# Mutating a minibinder against a Paenibacillus DUF3006 protein

The target is a DUF3006 domain-containing protein from Paenibacillus.

Target sequence: MKGIVDRIEGKYYVIEIAGVMTDVPRSQVAAGVKAGHAVEQQKGIWVTDAAATKERESRIKRLMKDVWAD

Starting binder sequence: SKWKKLKEQVERKKPIIDELDELATGSHKPQVEALRKQLAEIDELVSEKFAAGDTDEKDIKRVRRLYKAFLRDLTKLKKRMLN

Binding was never measured here, and every structure and outcome described is a computed prediction.

## 1. Leu23His

Binder Leu23, in helix 1, packs against target Arg59 and hydrogen-bonds through its backbone to target Arg56. With histidine in its place, predicted affinity falls, so the starting design remains the baseline for further mutations. The model cannot place this variant reliably, leaving its contacts unknown. A polar ring may be a poor substitute for leucine against the hydrocarbon stem of an arginine.

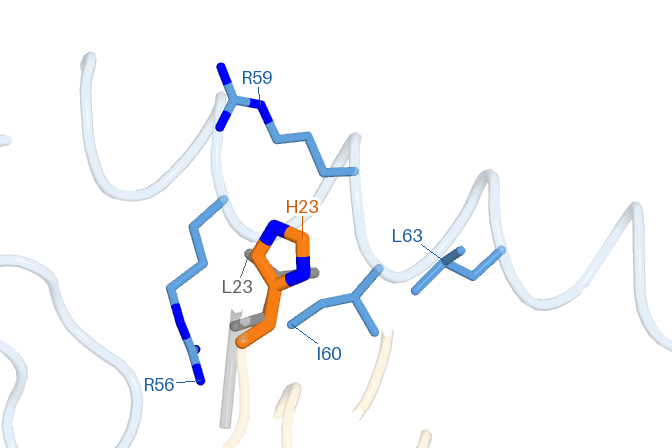
Leu23His beside target Arg56, Arg59, Ile60 and Leu63, with the old side chain gray, the new one orange and target residues blue. Each close-up shows one of several predicted models, with close polar atoms joined by dashes; the text goes by what most predictions agree on, which may be fewer bonds.

## 2. Gln9Ala

Alanine replaces binder Gln9, which rests against target Asp70 from helix 1. Predicted binding is stronger, and this variant becomes the baseline. Ala9 still touches Asp70, while binder Thr75 gains a hydrogen bond to target Trp68. The local contact does not explain the gain, but the new bond suggests that the partners settle together a little differently.

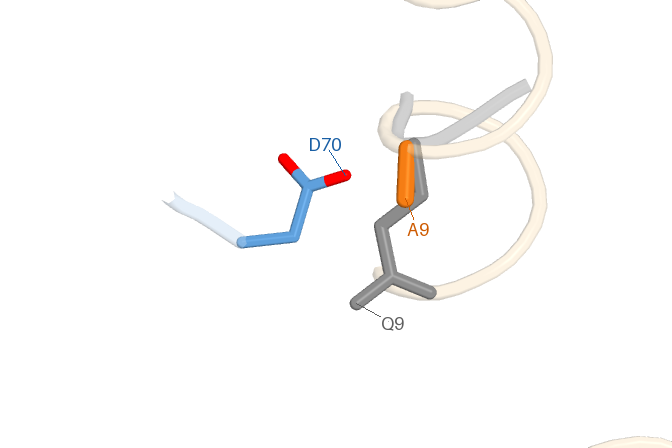
Gln9Ala next to target Asp70.

## 3. Thr25Lys

In the loop after helix 1, binder Thr25 lies against target Ile4 and Asp6 and hydrogen-bonds to the latter. When it becomes lysine, the modelled interface deteriorates. Lys25 touches Asp6 and bonds to its backbone, but forms no salt bridge and loses Ile4. Binder Glu19 also stops packing against target Arg59. Threonine's short, hydroxyl-bearing side chain probably fits this strand better than a long, charged one.

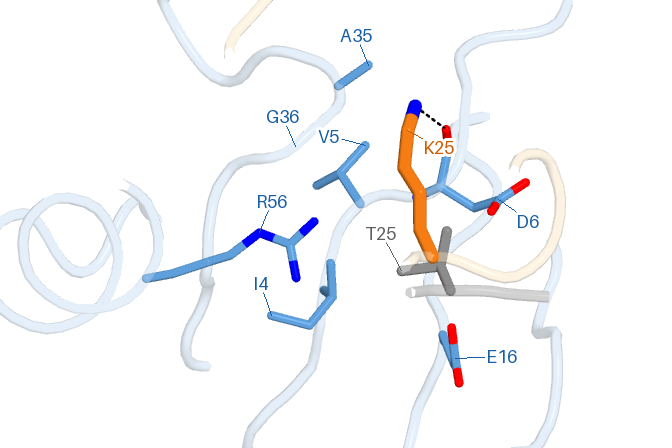
Thr25Lys among target residues including Ile4, Asp6 and Glu16.

## 4. Leu82Val

Binder Leu82, at the end of helix 3, contacts target Glu57, Ile60 and Lys61. Shortening it to valine makes predicted binding weaker. Val82 reaches only Ile60, which suggests that leucine's extra length is needed to span neighbouring turns of the target helix.

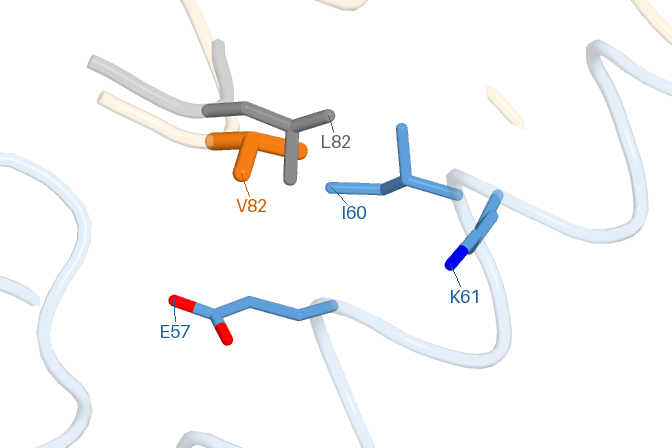
Leu82Val with target Glu57, Ile60 and Lys61.

## 5. Ile16Met

Methionine takes the place of binder Ile16, a helix 1 residue nestled against target Leu63, Asp66 and Val67. Computed binding stays about level, and the baseline keeps isoleucine. Met16 touches the same residues, although binder Glu19 loses its packing against target Arg59. This largely nonpolar patch seems to accept either a branched or a flexible hydrophobic side chain.

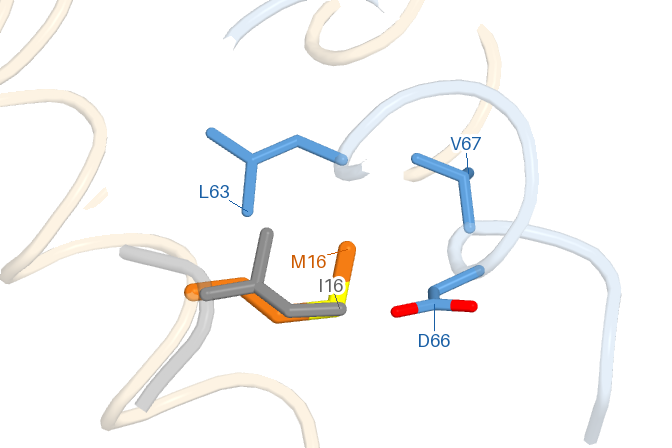
Ile16Met facing target Leu63, Asp66 and Val67.

## 6. Leu71Ala

From helix 3, binder Leu71 packs against target Val67 and Trp68. Once it is trimmed to alanine, computed binding goes down. Ala71 makes no lasting contact with the target. Binder Ala9 also loses target Asp70, and binder Lys13 loses its hydrogen bond to the Val67 backbone. A side chain long enough to reach from position 71 may help hold the target's C-terminal end in place.

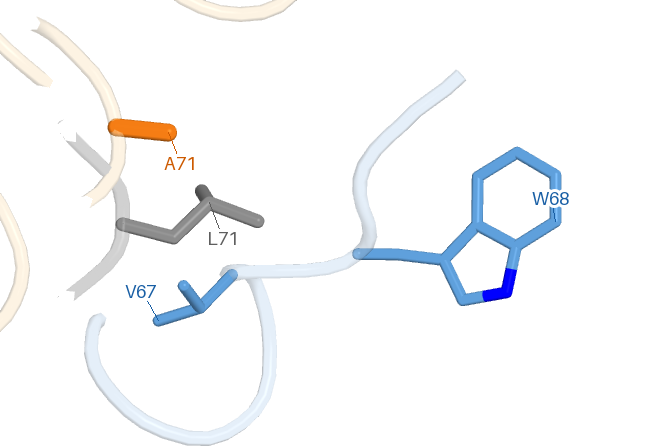
Leu71Ala with target Val67 and Trp68.

## 7. Arg72His

Binder Arg72 in helix 3, which only grazes target Trp68, is changed to histidine. Predicted affinity is essentially unchanged, and the mutation is not kept. His72 has no persistent target contact, but the arginine was probably contributing little in this baseline.

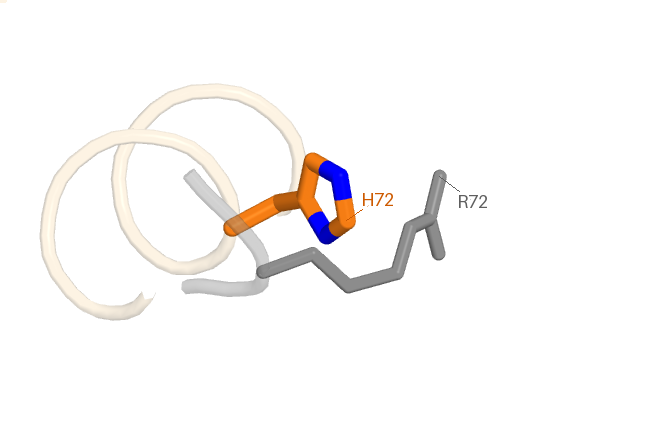
Arg72His, with no target residue near enough to be drawn.

## 8. Lys78Ala

This mutation puts alanine in place of binder Lys78, which leans on target Met64 from helix 3. Predicted affinity rises sharply, and the baseline now carries Gln9Ala/Lys78Ala. Ala78 keeps the Met64 contact, and binder Arg72 now packs against target Trp68. Alanine favors helices, and its methyl group may let the surfaces meet without crowding a long, charged chain against methionine. The contacts alone do not account for so large a gain.

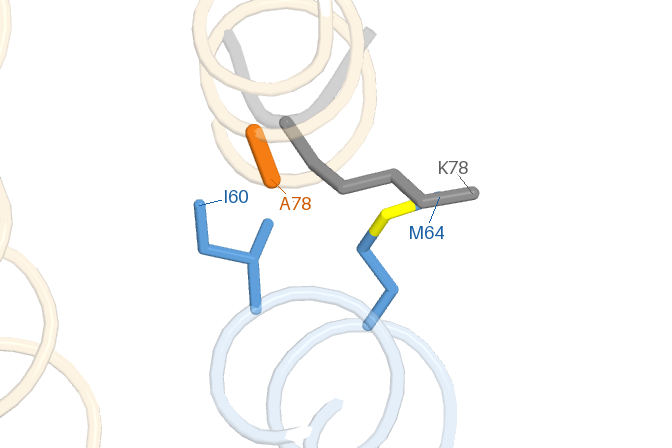
Lys78Ala beside target Ile60 and Met64.

## 9. Asn83Gln

The binder's C-terminal residue, Asn83, brushes target Ala35 and is lengthened here to glutamine. The modelled interface is about as good as before, so asparagine stays. Gln83 makes only glancing contact with target Ala35 and Gly36, as might be expected of a loose chain end.

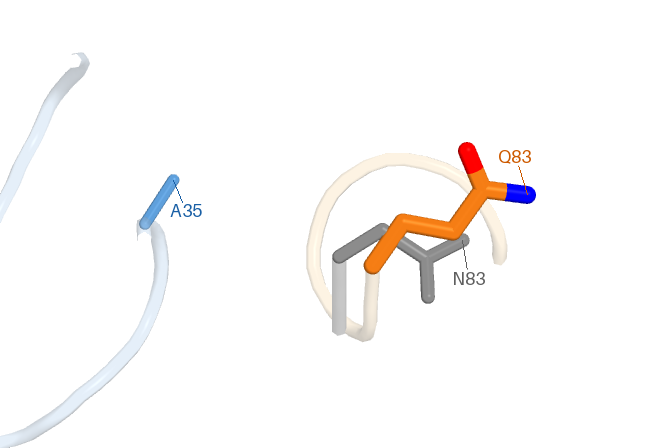
Asn83Gln near target Ala35.

## 10. Thr75Val

Binder Thr75 in helix 3 hydrogen-bonds to target Trp68, and valine swaps its hydroxyl for a methyl group. Predicted binding holds steady, and the baseline stands. Val75 packs against target Val67 and Trp68, while contacts lapse between binder Leu23 and target Ile60 and between binder Arg72 and Trp68. The added nonpolar packing may roughly repay these losses and the missing hydrogen bond.

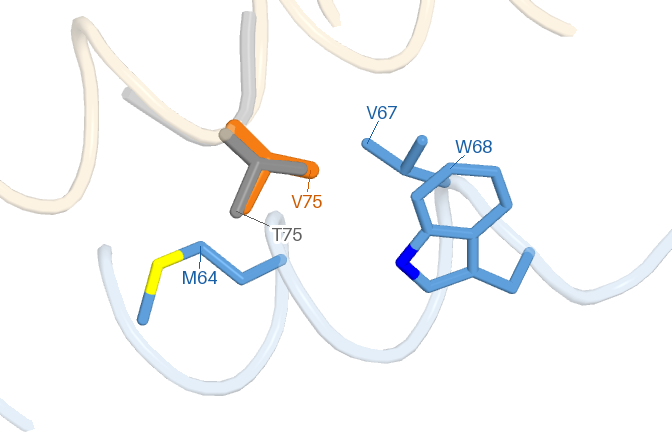
Thr75Val with target Met64, Val67 and Trp68.

## 11. Glu19Gln

In helix 1, binder Glu19 forms salt bridges with target Arg59 and Arg62 and lies against Arg59 and Leu63. Glutamine removes its charge. Computed binding hardly moves, and glutamate is retained. Gln19 keeps only a faint touch on Leu63, so the contacts would suggest a loss. Exposed salt bridges often yield little net benefit because water competes for the charges, which may be the case here.

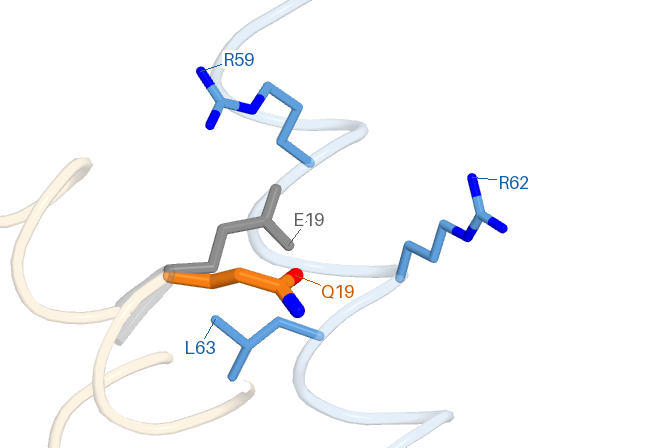
Glu19Gln opposite target Arg59, Arg62 and Leu63.

## 12. Ala9Val

Binder Ala9, only lightly in touch with target Asp70 in the current baseline, is enlarged to valine. There is no real change in predicted affinity, and alanine remains. Val9 packs against Asp70 and binder Lys13 gains a hydrogen bond to the backbone of target Asp66, but binder Lys79 loses target Met64. Either compact nonpolar residue appears adequate at this spot in helix 1.

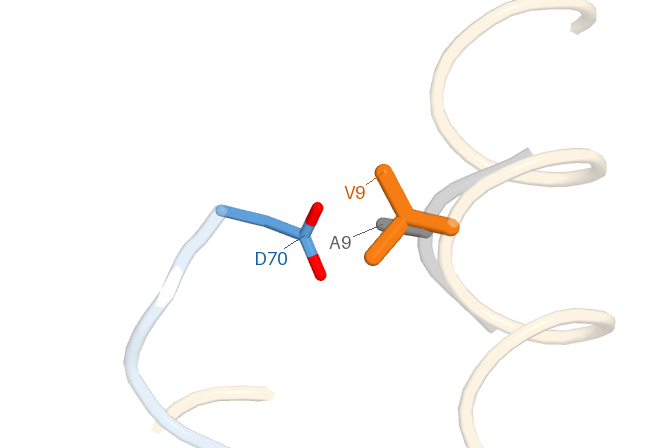
Ala9Val next to target Asp70.

## 13. Leu71Trp

Tryptophan replaces binder Leu71, the helix 3 residue lying against target Val67 and Trp68. Predicted binding is much weaker. Trp71 touches both residues and even hydrogen-bonds to the Val67 backbone. However, binder Arg72 and Thr75 lose their hold on Trp68, and binder Leu23 loses target Ile60. The bulky ring probably displaces the target helix, preserving its own contacts at the expense of others.

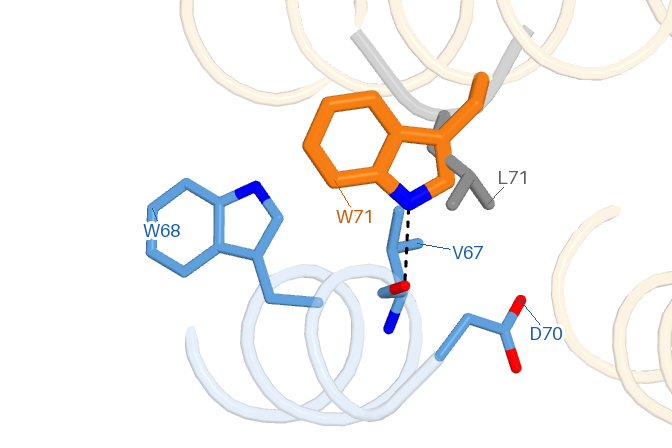
Leu71Trp with target Val67, Trp68 and Asp70.

## 14. Leu74Ile

Binder Leu74 meets target Val67 from helix 3 and is exchanged for its isomer, isoleucine. The modelled interface neither improves nor deteriorates appreciably, so leucine stays. Ile74 still meets Val67, though packing is lost between binder Glu19 and target Arg59 and between binder Lys79 and target Met64. Covering Val67 seems to matter more than where the side chain branches.

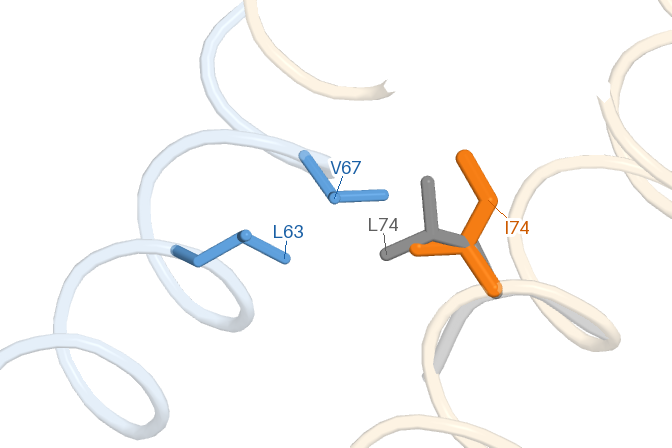
Leu74Ile beside target Leu63 and Val67.

## 15. Lys13Tyr

Binder Lys13 in helix 1 lies along target Val67. With tyrosine there, predicted affinity falls. Tyr13 only skims Val67 and binder Arg72 loses target Trp68, although binder Arg12 gains a hydrogen bond to the backbone of target Asp66. A rigid ring may follow this surface less well than lysine, and the mutation also removes a positive charge near the target's acidic end.

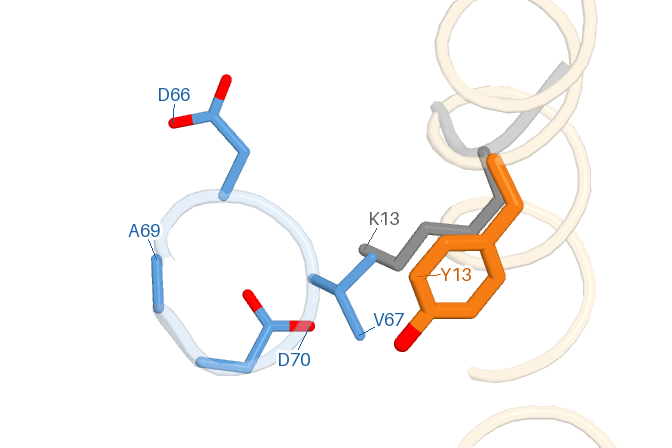
Lys13Tyr among target Asp66, Val67, Ala69 and Asp70.

## 16. Leu71Ile

Binder Leu71, in contact with target Val67 and Trp68, now becomes isoleucine. Computed binding is much the same, and the baseline is unaltered. Ile71 keeps both partners. Alongside the alanine and tryptophan variants, this suggests that the site needs sufficient reach without great bulk.

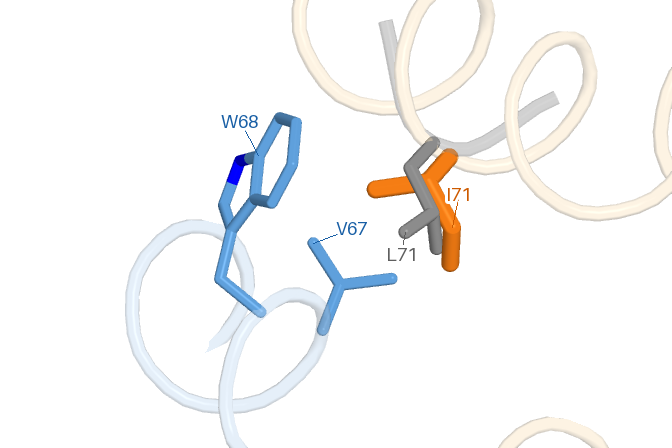
Leu71Ile with target Val67 and Trp68.

## 17. Met81Phe

Phenylalanine is substituted for binder Met81, which rests on target Ile60 near the end of helix 3. The modelled interface deteriorates. Phe81 still contacts Ile60, and binder Asn83 gains a hydrogen bond to target His37. Meanwhile binder Glu19 loses its packing against target Arg59 and its salt bridge to Arg62. Since Glu19Gln shed those contacts at little cost, a likelier cause is that the stiff ring fits Ile60 less comfortably than methionine.

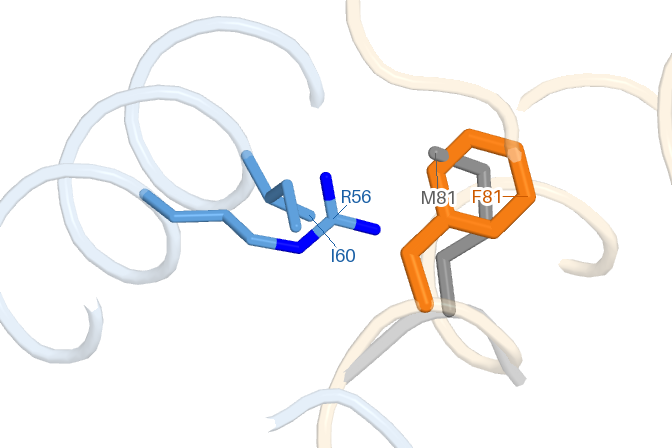
Met81Phe near target Arg56 and Ile60.

## 18. Ser27Arg

Early in helix 2, binder Ser27 hydrogen-bonds to target Asp6 through both backbone and side chain. Changing it to arginine leaves predicted binding about where it was, and serine is kept. Arg27 preserves the backbone bond, packs against Asp6 and bonds to that residue's backbone, without forming a salt bridge. The binder's main chain may be doing most of the work here.

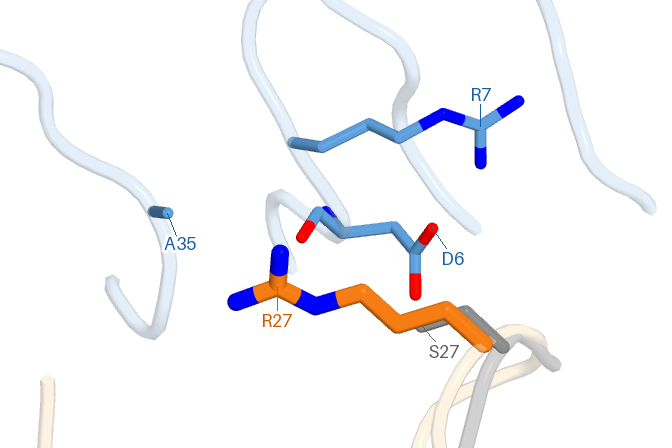
Ser27Arg beside target Asp6, Arg7 and Ala35.

## 19. Leu71Lys

Lysine is placed at binder position 71, where leucine sits against target Val67 and Trp68. Computed binding goes up, and the mutation joins the baseline. Lys71 retains both contacts and adds a salt bridge to target Asp70. Binder Tyr67 now packs against Asp70 too, and binder Lys68 against target Trp68. Lysine's slender hydrocarbon stem probably stands in for leucine while its charged tip reaches the aspartate.

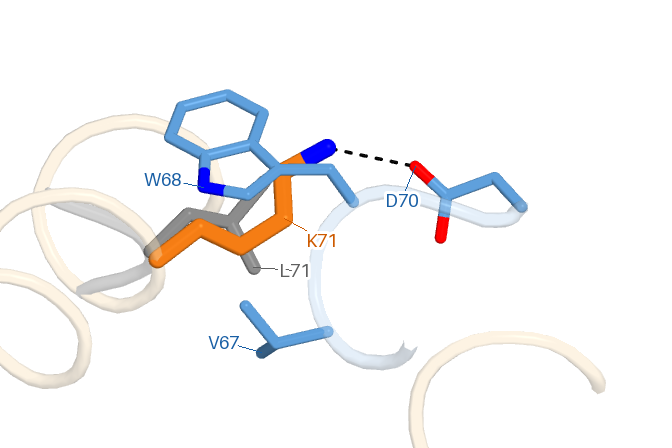
Leu71Lys with target Val67, Trp68 and Asp70.

## The resulting design

The best design carries Gln9Ala/Leu71Lys/Lys78Ala. Its predicted binding is far stronger than that of the starting binder, and its interface is modelled with confidence.

Final binder sequence: SKWKKLKEAVERKKPIIDELDELATGSHKPQVEALRKQLAEIDELVSEKFAAGDTDEKDIKRVRRLYKAFKRDLTKLAKRMLN

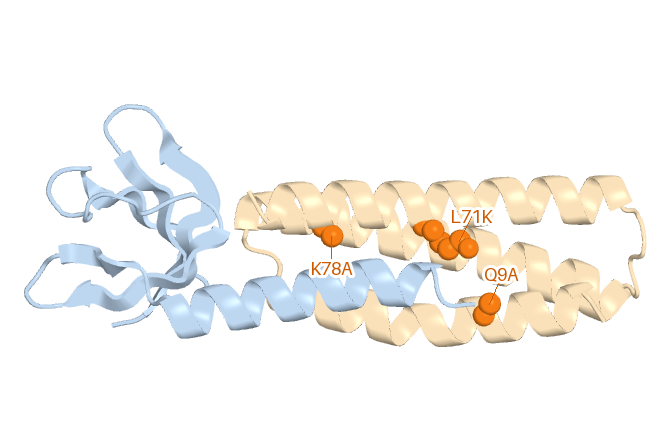
The whole final complex, with the target pale blue, the binder pale orange and the side chains of Gln9Ala/Leu71Lys/Lys78Ala as orange spheres.

## What this target wants from a binder

The predictions favor a binder whose helices 1 and 3 cover the target's nonpolar stripe of Ile60, Leu63, Met64, Val67 and Trp68. Medium-sized hydrophobic side chains suit binder positions 16, 23, 74, 81 and 82, with some freedom of shape at 16 and 74. Position 78, facing target Met64, does far better with alanine than lysine. Position 9 favors alanine or valine, and position 75 accepts threonine or valine.

Near the target's acidic end, the predictions favor lysine at binder positions 13 and 71, where each packs against target Val67 and pairs with Asp70 in the final model. At the other end of the interface, binder Thr25 and the backbone of position 27 hold target Asp6. The charge on binder Glu19 appears dispensable despite its salt bridges.

The changes to avoid, by these predictions, are aromatic rings at binder positions 13, 23, 71 and 81, side chains too short to reach at 71 and 82, and lysine in place of Thr25.